# Shaping a minibinder against a mycobacterial immunity-domain protein

A tyrosine near the end of a helix sits between a stretch of leucines and a short strand on the target, an Immunity protein 63 domain-containing protein from Mycobacteriaceae.

Target sequence: MKSLLEFFLHYLDFLYLDPRYHVTDSTTSGDPTTNASLTLTGPLISLELTNDRGQFGFAIAPTALAESPDNWFRATLIRQYLDDYDETNVVSPDETVAWIRSNRDRIEQLFVEGEAEHSCEELINLAKALAIKYFGPPQG

Starting minibinder, 71 residues: MSLKEIIIKRLKKYSKILGRNGKFFIQSLENFEDDEENKSLLELIKSLVDKLIEKAISDPDFEKIAKEQSQ

Modelled complex:
Amino acid sequence: MKSLLEFFLHYLDFLYLDPRYHVTDSTTSGDPTTNASLTLTGPLISLELTNDRGQFGFAIAPTALAESPDNWFRATLIRQYLDDYDETNVVSPDETVAWIRSNRDRIEQLFVEGEAEHSCEELINLAKALAIKYFGPPQG
Amino acid sequence: MSLKEIIIKRLKKYSKILGRNGKFFIQSLENFEDDEENKSLLELIKSLVDKLIEKAISDPDFEKIAKEQSQ
């Protein structure tokens, strides 16, 4: 939790300084090097920051559909959807945050009421297409 | 007064304006001792709490928006 909190405080000020965004969940495992997470909830999107042994990950969901884990998408997948940026490119956590900061309005527009379910379907389909590209078609 | 106690006192003073994020910082601070190992973390938290309070005071709609989104 200490490392995740330091990253959050240093890089995610555009969220916790915004009164529309609230910390709604935080978790730690009995293993301090894994399963640390922090969730912020905004009006349109929710964001989960995770720390796995110093590797920070970001997942985003439409707030209205965030109860289903199927509607949480890696920030890199959303970047591929919006910008055609290959999600397999290795980027630093601070570059990923900089992208989210610069594109928050575009991400929120994906998930406005009326559009969120369609955008989730498109992201799920993109993830399936990429899985086929990298690992071949599912058997069965 | 320790640095941790100073930060908590400021967060409590502005708790109505800060809403749930103020509570998060107070709860997070309770997980860390005020010692040399945590000194840099506590100084970072103080800097950011001061920034948050300055933003909250300077924006007349901050409290209203924070209450609406926390419901």

The binder's helix 2 placed N21 against the target backbone, with F24 and F25 on hydrophobic side chains. Helix 3 followed the target from K2 to L17, passing that tyrosine, Y16, while helix 4 covered target P19 and R20. All structures and binding outcomes here were computed, not measured. Each round altered the baseline, the best design up to that point.

## Round 1: S28F and S70Q

These changes likely left complex formation unaffected, and the baseline stood. In helix 2, F28 settled onto target L5, but binder F24 and F32 lost that leucine. Q70 added a hydrogen bond to the target's P19 backbone. Gains and losses may have cancelled.

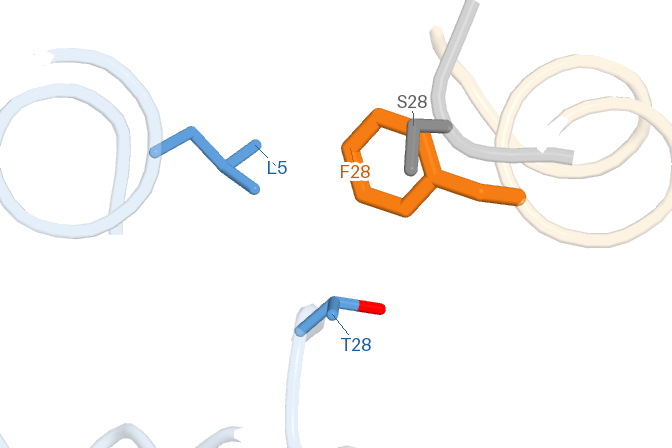
S28F beside target L5 and T28, with the old side chain gray, the new one orange and target residues blue. Here and below, any dashes link polar atoms that lie close in one sampled model; a bond that most other predictions lack is treated as absent in the text.

## Round 2: N38D and L48E

Interaction was predicted to be strongly favored, and this variant became the baseline. In helix 3, D38 turned a hydrogen bond with target K2 into a salt bridge. E48 retained leucine's packing against target L9 and Y16 and added a hydrogen bond to Y16, despite approaching the like-charged target D13. Either new interaction could explain the gain.

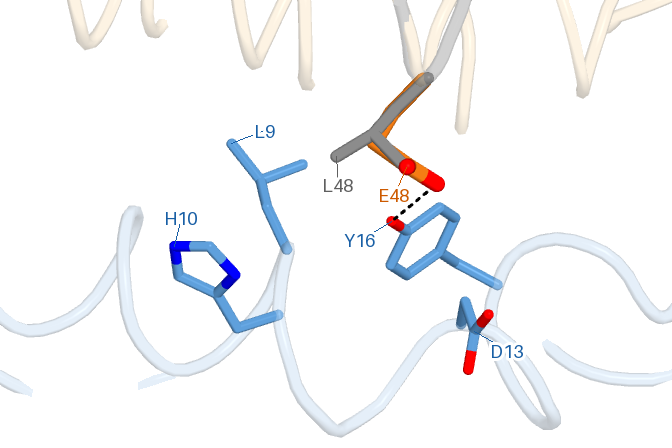
L48E with target L9, H10, D13 and Y16.

## Round 3: L52P and Q69R

Per the model, this pair probably impaired recognition severely and was discarded. L52 had touched target L17, and Q69 target R20, but the variant could not be placed reliably. Proline may have disrupted helix 3, or arginine repelled target R20.

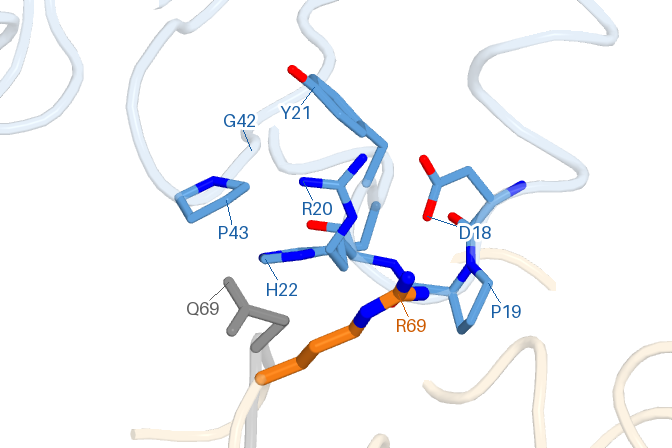
Q69R laid onto the earlier pose, near target P19, R20 and H22.

## Round 4: N21R and L52M

These changes likely disfavored complex formation greatly and were dropped. N21 had hydrogen-bonded to the backbone of target Y16, Y21 and V23. The longer arginine gained target D18 but lost V23 and the packing against H22, suggesting a poorer fit along the strand. M52 still met target L17, though it may have shared the blame.

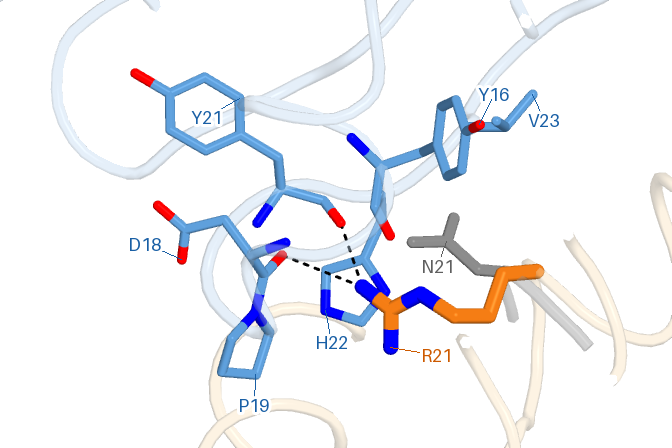
N21R with target Y16, D18, Y21, H22 and V23.

## Round 5: E48D and S70P

Under this variant, predicted interaction was much weaker, so the baseline held. D48 kept the packing and the hydrogen bond to target Y16. P70 engaged target H22 and T41, while binder Q69 exchanged packing on target R20 for backbone hydrogen bonds. These contacts did not readily explain the loss.

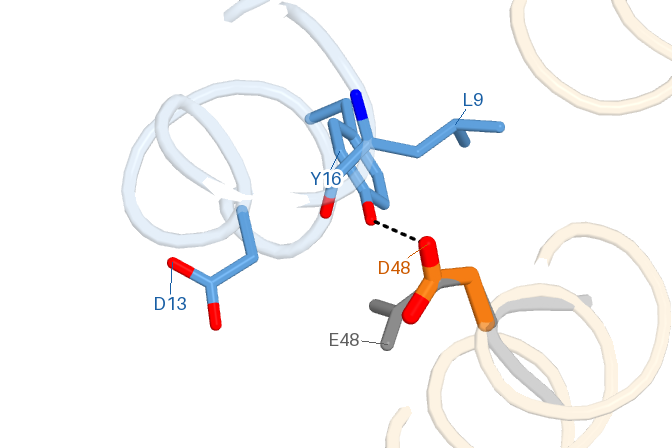
E48D with target L9, D13 and Y16.

## Round 6: E48I and S70Y

The model indicated sharply impaired recognition, and neither change was kept. I48 still lay against target L9 and Y16, but its side chain could not hydrogen-bond, and binder F24 and F25 lost target F8 and Y16, respectively. Y70 found no stable partner. Losing the polar contact may have contributed.

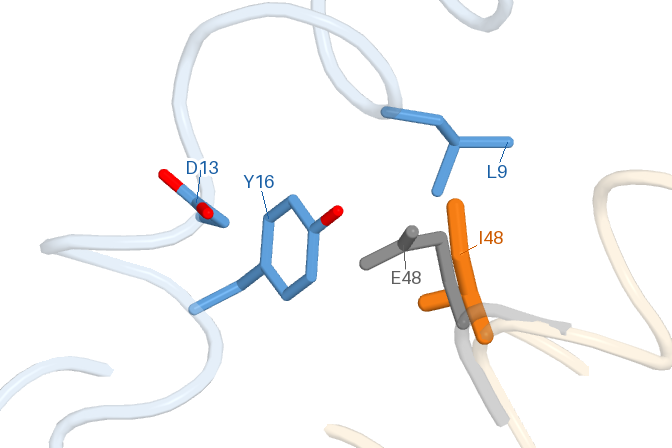
E48I with target L9, D13 and Y16.

## Round 7: A66G and S70N

This pair likely disfavored complex formation heavily and was rejected. Both helix 4 positions lost their faint contacts, with target P19 and H22 respectively, and binder N21 and F25 disengaged from target Y16. Flexible glycine may have loosened the helix.

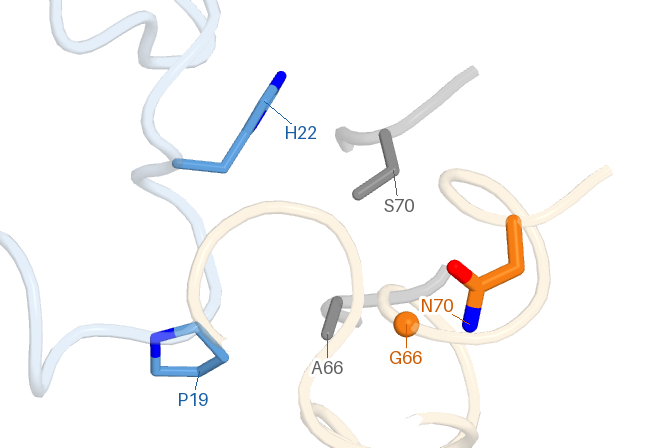
A66G and S70N with target P19 and H22.

## Round 8: L44V and F62I

Interaction was expected to be strongly disfavored, leaving the baseline in place. The shorter V44 kept target L9 but lost H10, while I62 gave up the ring's contact with target P19. These β-branched replacements probably lacked the necessary reach.

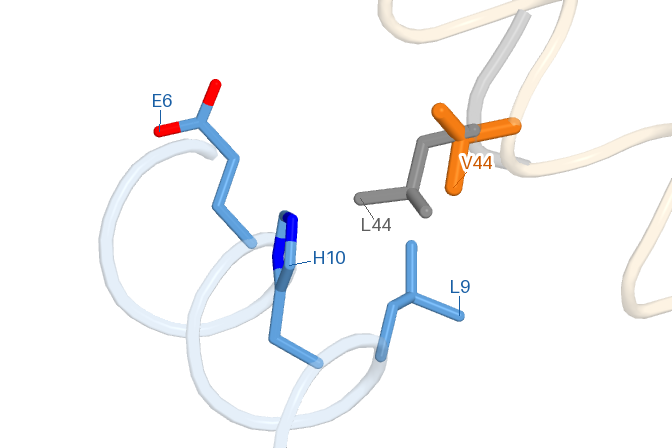
L44V with target E6, L9 and H10.

## Round 9: N21M and F24K

Per the model, recognition probably suffered greatly, and the pair was dropped. No dependable pose emerged. Methionine could not reproduce asparagine's hydrogen bonds, and lysine put a charge where F24 had nestled among target L5, F8, V23 and L38. Either mismatch might have sufficed.

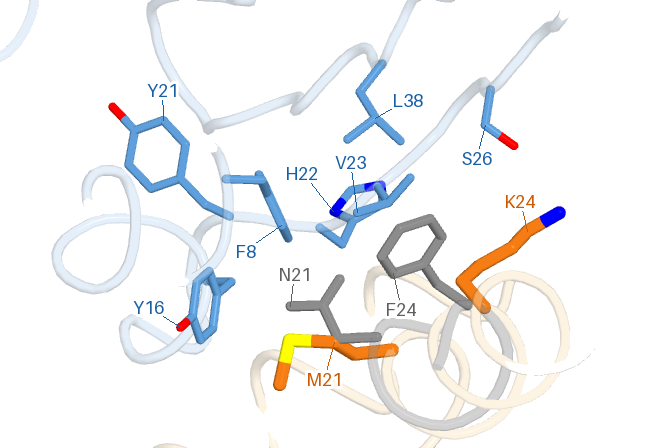
N21M and F24K laid onto the earlier pose, near target F8, Y16, Y21, V23 and L38.

## Round 10: S28A and A66G

These changes likely made complex formation far less favorable and were discarded. A28 grazed target L5 much as serine had, while G66 lost its light touch on target P19. Binder F25 and E48 stopped packing against target Y16. A second loss involving G66 cast suspicion on glycine without isolating it.

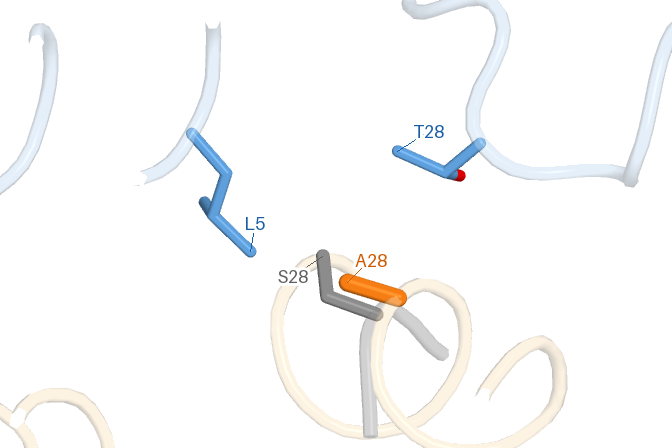
S28A with target L5 and T28.

## Round 11: L41Y and Q69N

Under this variant, computed interaction was strongly disfavored, and the baseline remained. Y41 preserved helix 3's contacts with target K2 and E6. N69 kept target R20 and added a hydrogen bond from its backbone to target H22. The contacts left this decline unexplained.

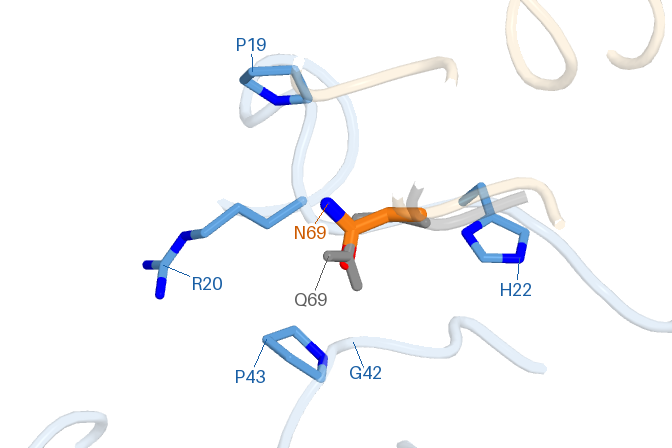
Q69N with target P19, R20 and H22.

## Round 12: F25M and F62L

The model suggested badly impaired recognition, so both changes were rejected. F25 had covered target L9 and Y16, and F62 target P19. Removing both broad rings plausibly cost packing, although the variant's pose was too uncertain to show this.

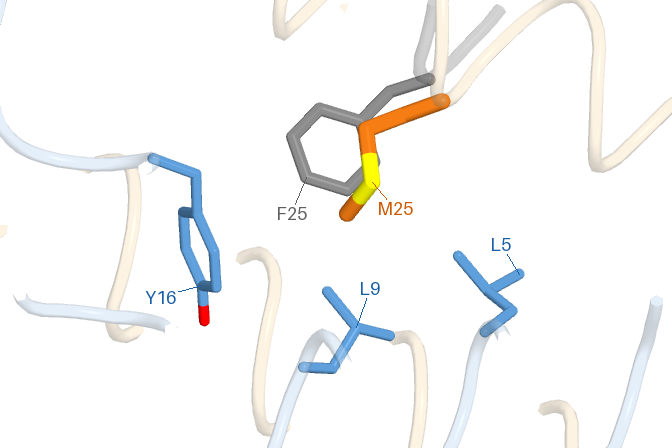
F25M with target L5, L9 and Y16.

## Round 13: E48P and F62L

This pair likely disfavored complex formation severely and was not kept. P48 touched target L9 and H10 but abandoned Y16, and binder L44 lost both L9 and H10, consistent with proline distorting helix 3. L62 no longer held target P19.

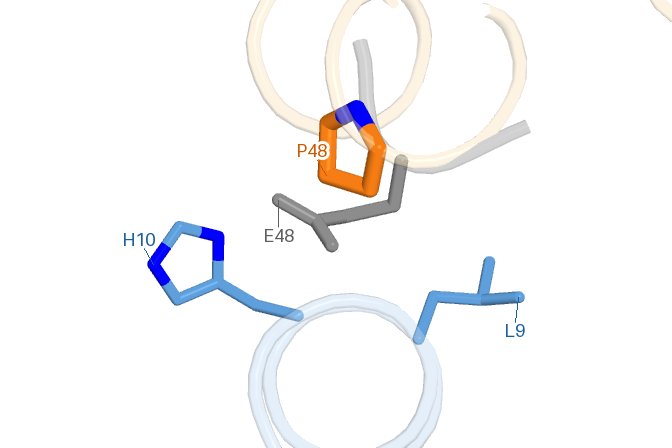
E48P with target L9 and H10, the old binder laid onto the new pose.

## Round 14: I45F and I57V

Interaction was predicted to be favored, and both changes entered the baseline. I45 had only brushed target L5 and L9, whereas F45 rested against L9. Binder F25 also gained target F8, and S28 closed onto target L5. Position 57 made no lasting target contact before or after, making the larger ring the likelier, though unproven, cause.

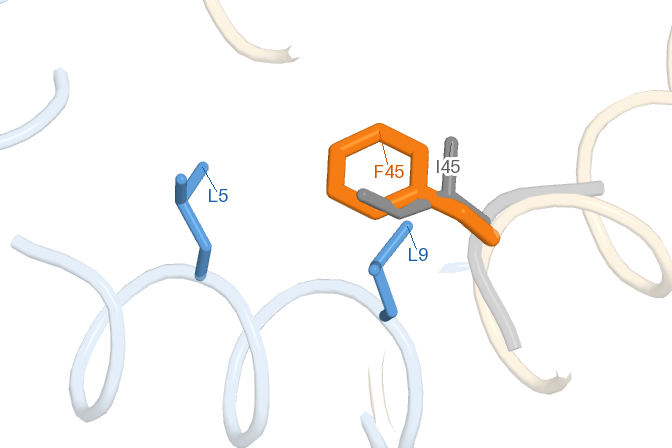
I45F with target L5 and L9.

## Round 15: D61E and E63A

Per the model, these changes probably impaired recognition and were dropped. Neither helix 4 position steadily touched the target before or after. Binder K51 gained a salt bridge with target D13, while K55 and Q69 lost packing on target L17 and R20, respectively. The effect was presumably indirect.

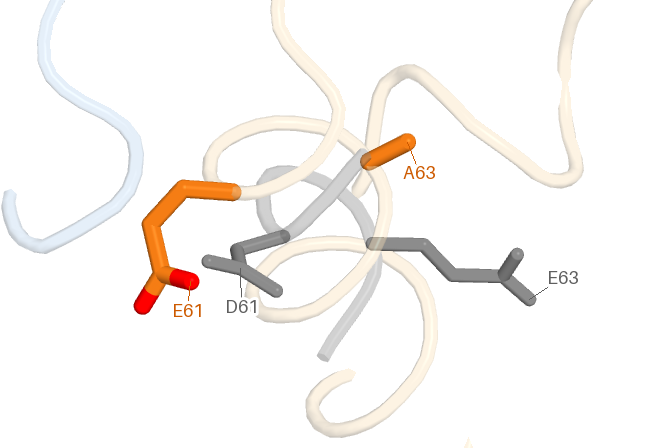
D61E and E63A, with no target residue close enough to draw.

## Round 16: F32L and D61E

This pair likely left complex formation about the same, and the baseline stood. In the binder's loop, L32 took over phenylalanine's contact with target K2, while E61 now reached target P19. Position 32 apparently did not require a ring.

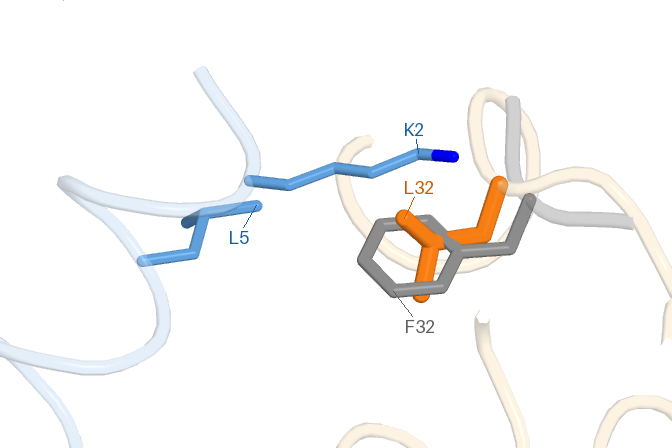
F32L with target K2 and L5.

## Round 17: Q27R and K67I

Under this variant, predicted interaction was essentially unaffected, and neither change was adopted. Neither position, in helices 2 and 4, made persistent target contact before or after. A salt bridge between binder K51 and target D13 may have offset losses elsewhere, including binder N21's hydrogen bond to target Y16.

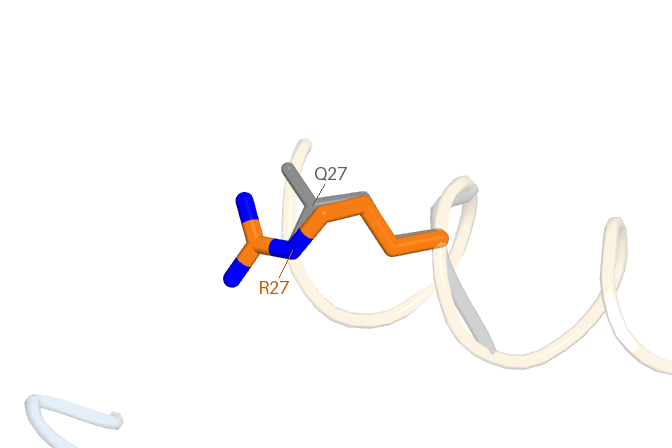
Q27R, with no target residue close enough to draw.

## What the target wants from a binder

The best design carried N38D, I45F, L48E and I57V. Its predicted binding was far better than the starting design's, and its interface was modelled with confidence.

Final sequence: MSLKEIIIKRLKKYSKILGRNGKFFIQSLENFEDDEEDKSLLELFKSEVDKLIEKAVSDPDFEKIAKEQSQ

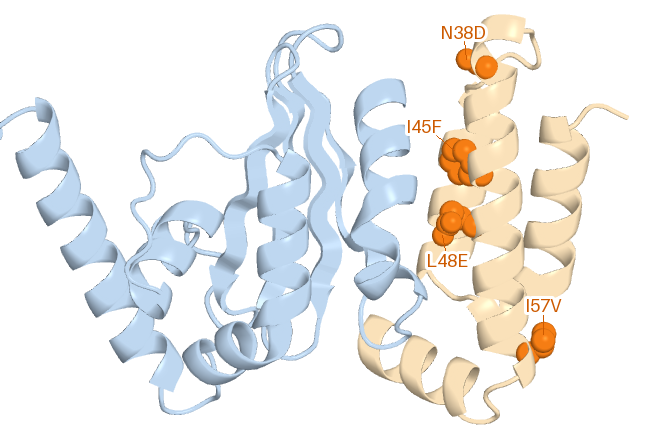
The final complex, with the target pale blue, the binder pale orange and changed side chains as orange spheres.

Because changes came in pairs, preferences at single positions remain inferences. The predictions favored a hydrophobic center, with binder rings at 24, 25 and 45 covering target L5, F8 and L9. They also favored leucines at binder 41, 44 and 52 along the target helix, and a ring at 62 against target P19.

Around that center, they favored polar groups of the right length: binder N21 for the target backbone, D38 for target K2, and E48 for both packing and hydrogen bonding to target Y16. They disfavored variants that put proline in helix 3, glycine in helix 4 or charge at 24, or that shrank the central packing residues. Extra peripheral contacts alone did not improve predicted binding.